# Side-chain replacements in a nanobody against a Streptomyces regulator

The target was an AfsR/SARP family transcriptional regulator from an unclassified Streptomyces, possibly just one domain of it.

Target sequence: MLADALSSAADLALQLHQYGDAVRLCEQATAIDPLREVAWRVRMRAANALGDDDGVLTAFQGCETALARIDATPSPSTRKLLKQLQR

Starting nanobody, numbered sequentially along the chain: QVQLVESGGGLVQAGGSLRLSCAASGFTFSDAFMYWYRQAPGKEREWVAAIDGDGSSTRYADSVKGRFTISRDNAKNTVYLQMNSLKPEDTAVYYCNVFTEVSGGYFEDYWGQGTQVTVSA

The structures and binding outcomes here are all computed predictions, with no affinity measurement behind them.

Trial 1. We begin in the binder's CDR2 with D52R, where the aspartate only grazed target M1. Set against the starting design, the variant was predicted to be a stronger binder. The arginine lay against M1 and formed salt bridges with target D4 and D33. Offering a positive charge to these acids probably outweighed the nearness of target R36. This became the template, the best design so far.

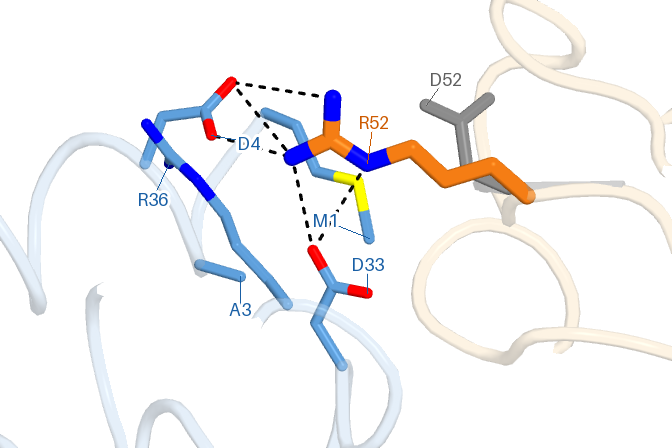
D52R beside target M1, D4, D33 and R36, with the old side chain gray, the new one orange and target residues blue. Throughout, dashed lines are the polar contacts of just the one model drawn; the description keeps to bonds found in a majority of the models.

Trial 2. Next came F33Y in CDR1, where the phenylalanine rested on target D33 and L35. In this variant, the predicted interaction was strengthened. Tyrosine kept the same partners, so the contacts don't explain the gain, though a hydroxyl may suit this partly polar loop. The replacement joined the template.

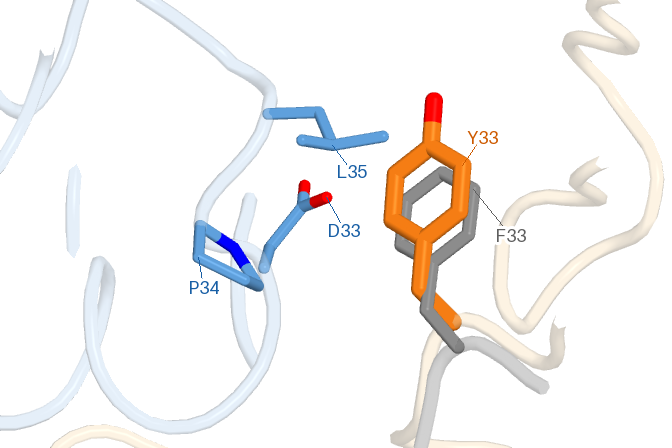
F33Y with target D33, P34 and L35.

Trial 3. R52V exchanged the arginine that paired with target D4 and D33 and touched M1. The modelled interaction lost much of its strength against the template. Valine merely leaned on D33, and despite some new contacts elsewhere, binder Y35 let go of target L35 and binder E101 of target W40. A short, neutral side chain cannot form salt bridges, the likely reason for the loss. R52 stayed.

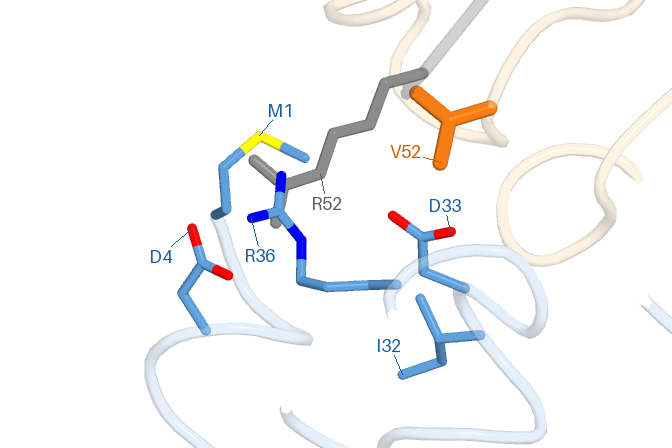
R52V with target M1, D4, I32, D33 and R36.

Trial 4. Over in CDR3, F107L replaced a ring lying on target W40, T65 and A66. Owing to this replacement, the predicted complex weakened sharply. Leucine met target A31 instead, and binder Y37 lost its hydrogen bond to target R69. The helical patch around W40 was apparently left poorly covered, and the template kept F107.

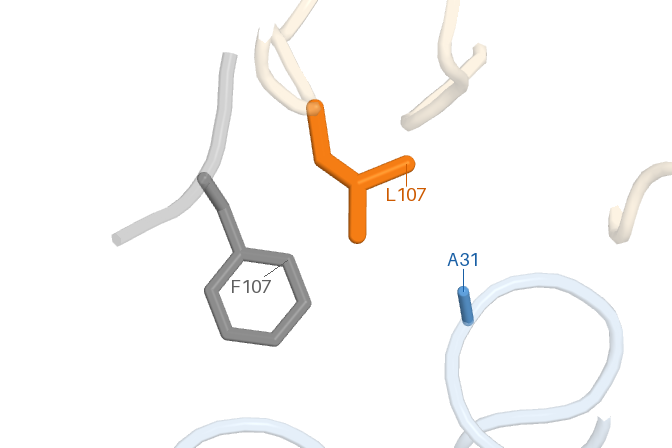
F107L near target A31, with the old binder laid onto the new pose.

Trial 5. Y35K changed a CDR1 tyrosine that sat against target L35 and I70. The computed verdict was binding far weaker than the template's. No reliable bound arrangement emerged, so we can only infer that a charged amine was a poor match for these hydrophobic partners. Y35 remained.

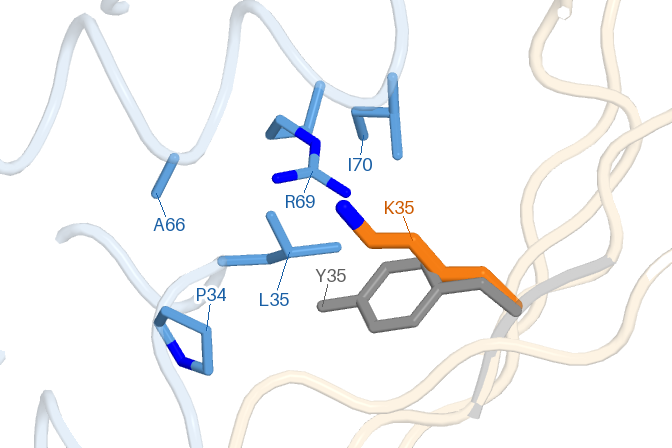
Y35K, laid onto the earlier design's pose, with target P34, L35, A66, R69 and I70.

Trial 6. D109Y, in CDR3, replaced the aspartate that formed a salt bridge with target R69. Compared with the template, this was predicted to be a much weaker binder. The model could not place it with confidence. Losing the charge pair, adding a bulky ring, or both could be responsible, and D109 was retained.

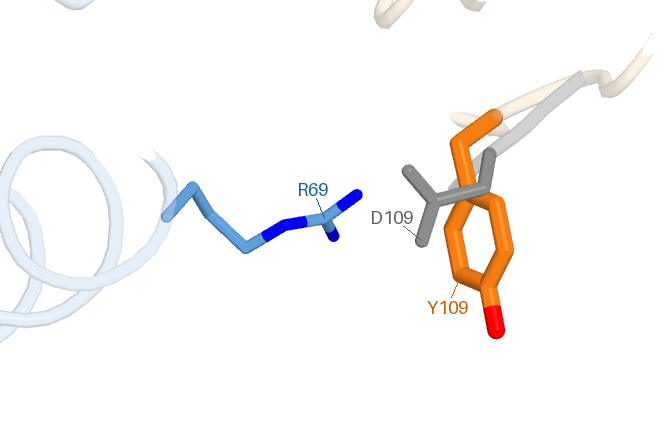
D109Y, laid onto the earlier design's pose, with target R69.

Trial 7. Y33F+R52Y altered both the ring on target D33 and L35 and the arginine bridging target D4 and D33. In this variant, the predicted interaction was greatly weakened, and the binding position was uncertain. Recall that F33 had been tolerated alongside R52 in trial 1, which points to the loss of arginine as the larger problem. Neither replacement was kept.

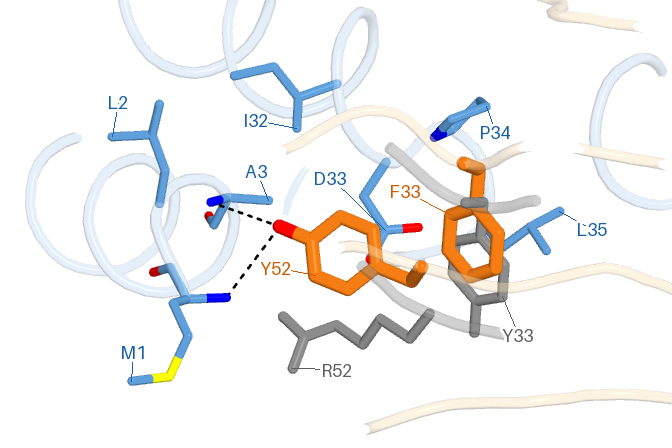
Y33F+R52Y with target M1, L2, I32, D33 and L35.

Trial 8. G53N added a side chain in CDR2, where glycine had just brushed target M1. The computed interaction lost strength against the template. Asparagine only skimmed target M1 and I32, while binder D31 parted from I32 and binder Y35 from target L35. The loop may need glycine's small size or backbone freedom, and G53 stayed.

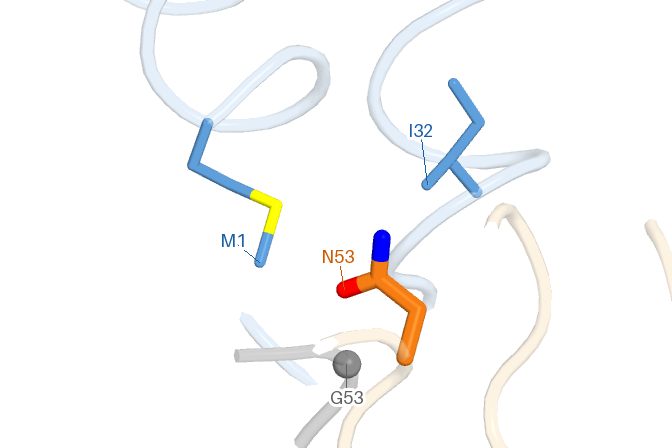
G53N with target M1 and I32.

Trial 9. D31N+E101L involved both CDR1 and CDR3. Binder D31 touched target L2 and I32, while E101 hydrogen-bonded to target T30, lay on A31 and W40, and paired with R43. With both replacements, the modelled complex weakened. N31 made only glancing contacts, and L101 kept just A31. Both sites loosened, so we cannot blame either alone. The template was unchanged.

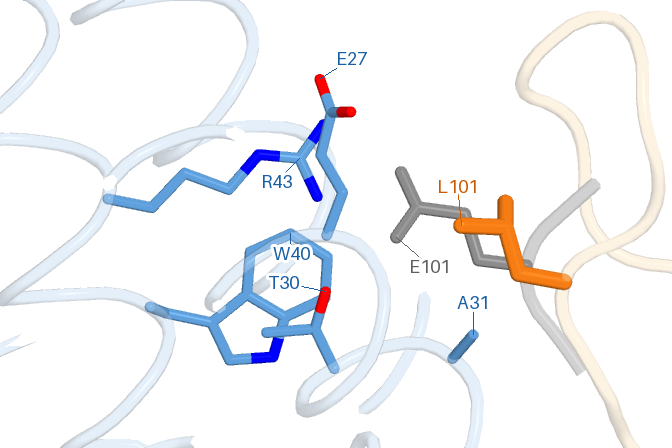
E101L with target T30, A31, W40 and R43.

Trial 10. D31W returned to the binder aspartate resting on target L2 and I32. The prediction was weaker binding than the template's. Tryptophan held L2 but lost I32, suggesting that the large ring found no extra surface to use here. It was dropped.

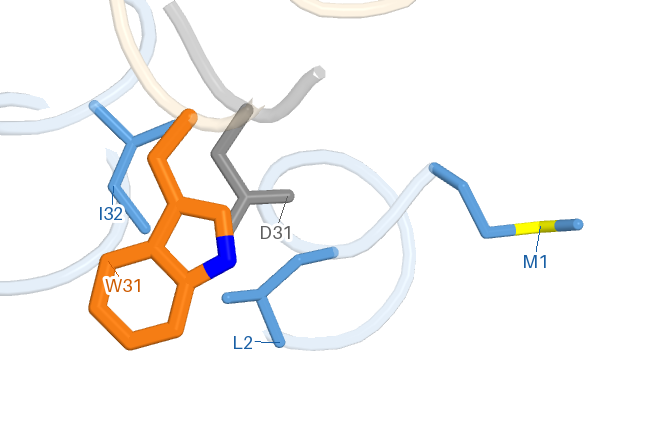
D31W with target M1, L2 and I32.

Trial 11. One position along CDR1, A32Y replaced an alanine that hardly reached target I32. Set against the template, the variant was a stronger predicted binder. Tyrosine settled onto I32, while binder D31 gave up that contact. An aromatic ring probably covers this hydrophobic side chain better than aspartate did. Y32 entered the template.

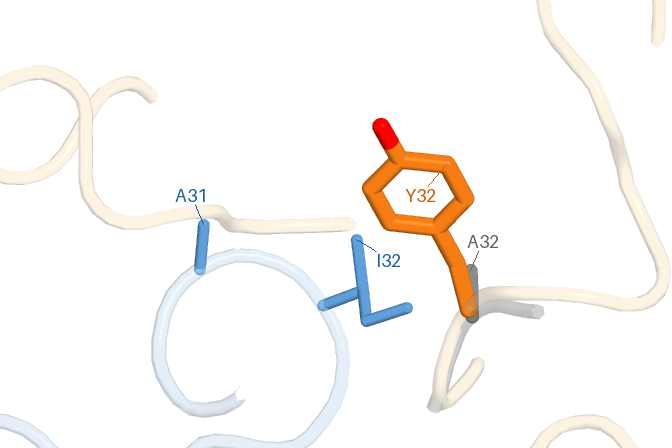
A32Y with target A31 and I32.

Trial 12. E101M replaced the CDR3 glutamate that engaged target T30, W40 and R43. In this variant, the predicted interaction was preserved at about the template's level. The bonds to T30 and R43 went, but methionine lay on target W40 and G62, and its backbone hydrogen-bonded to that of target A31. Binder F107 lost W40, and binder F99 lost target A66. Gains and losses seemingly cancelled, and the template kept E101.

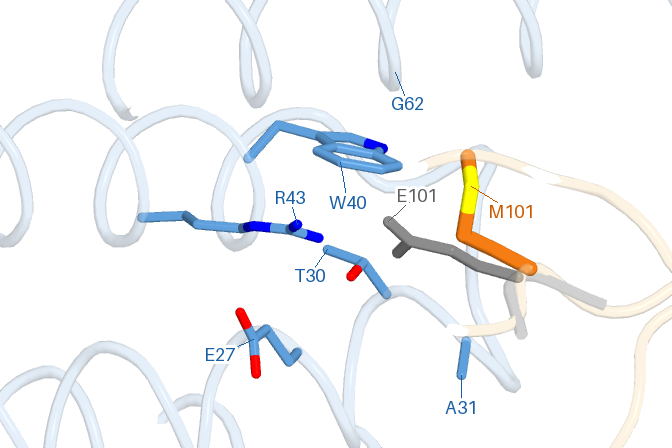
E101M with target T30, A31, W40, R43 and G62.

Trial 13. E101M+F107I changed that same glutamate together with the phenylalanine then covering target W40, G62, T65 and A66. The modelled interaction gained strength over the template. M101 made the backbone bond to target A31 and spread across P34, W40, G62, T65 and A66, while I107 lay on T65 and R69. Since methionine alone made little difference, isoleucine tipped the balance, plausibly by making room for it. Leucine in trial 4 had no such neighbour to fill the vacated space. Both replacements were carried forward.

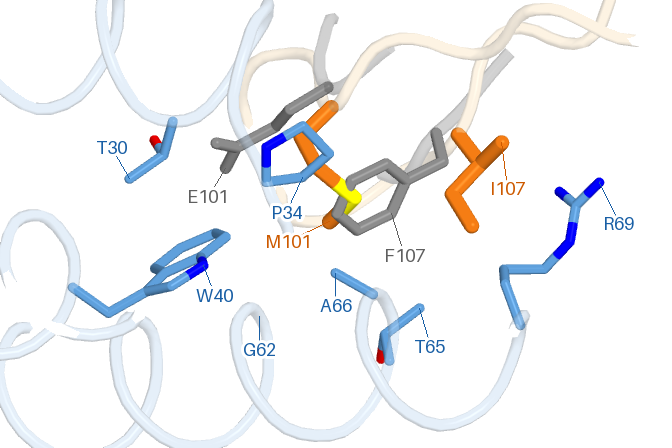
E101M+F107I with target P34, W40, G62, T65, A66 and R69.

Trial 14. S30M+N97L altered a CDR1 serine just touching target M1 and a CDR3 asparagine at the edge of target R69. As a result, the computed complex weakened. Neither new side chain gained a closer hold, while binder Y37 lost a hydrogen bond to R69 and binder M101 lost target T65. The cost may have been indirect, and cannot be assigned to either replacement. Both were discarded.

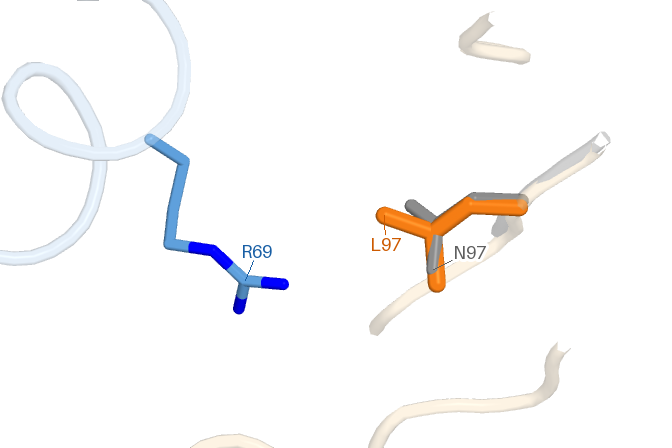
N97L with target R69.

Trial 15. Y35D revisited the binder ring on target L35 and I70. Binding was predicted to fall far below the template's. Aspartate found no lasting contact with the target. Both charges had now fared badly here, consistent with a need for hydrophobic surface. Y35 stayed.

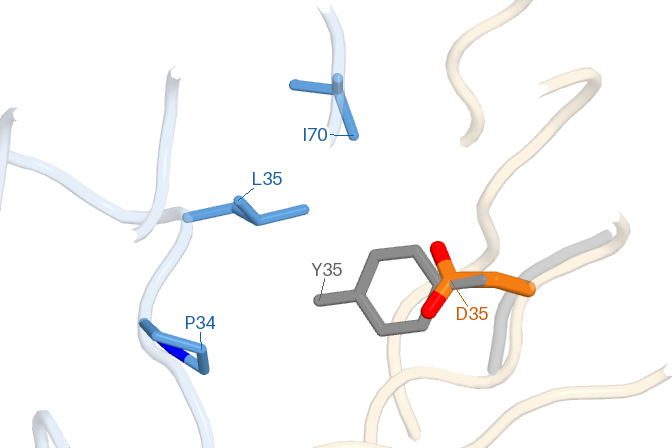
Y35D with target P34, L35 and I70.

Trial 16. Y33K+R59F replaced the CDR1 tyrosine on target D33 and L35 and the CDR2 arginine lying against target I70. Relative to the template, the variant was predicted to be a far weaker binder. It had no dependable docking position, so neither the contacts nor the paired replacements tell us which change did the harm. The template stood.

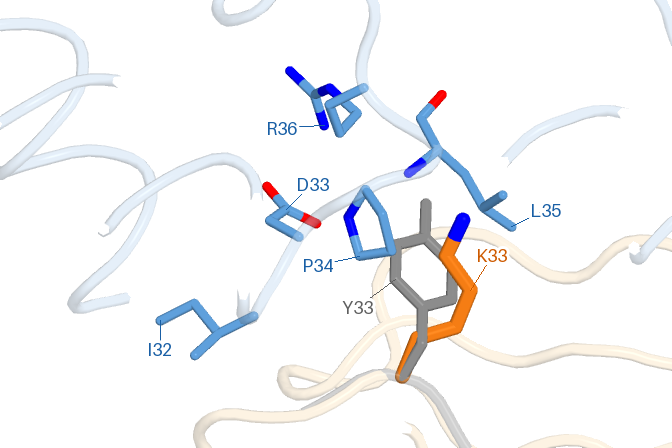
Y33K, laid onto the earlier design's pose, with target I32, D33, P34, L35 and R36.

The best design overall came from trial 13 and carried A32Y+F33Y+D52R+E101M+F107I. Its interface was modelled with confidence, and its predicted binding was far better than the starting nanobody's.

Final sequence: QVQLVESGGGLVQAGGSLRLSCAASGFTFSDYYMYWYRQAPGKEREWVAAIRGDGSSTRYADSVKGRFTISRDNAKNTVYLQMNSLKPEDTAVYYCNVFTMVSGGYIEDYWGQGTQVTVSA

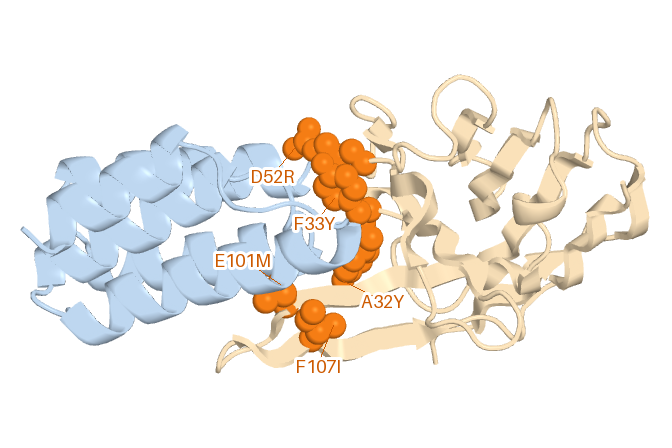
The final complex, with the target pale blue, the binder pale orange and side chains differing from the start as orange spheres.

So what does this target want? The predictions favor complementary charges at separate sites: binder R52 against target D4 and D33, and binder D109 against target R69, which also accepted hydrogen bonding from framework Y37. They favor tyrosines at binder positions 32, 33 and 35, covering target I32, D33, L35 and I70, with binder W47 and R59 also on I70 and F99 on target P34 and R69. For the helical patch around target W40, they favor a long, flexible methionine at binder 101 paired with a compact isoleucine at 107.

The same predictions argue against giving up the charges at binder 52 or 109, putting a charge at 35, placing tryptophan at 31 or asparagine at 53, and shrinking 107 without a neighbour to cover the surface it leaves.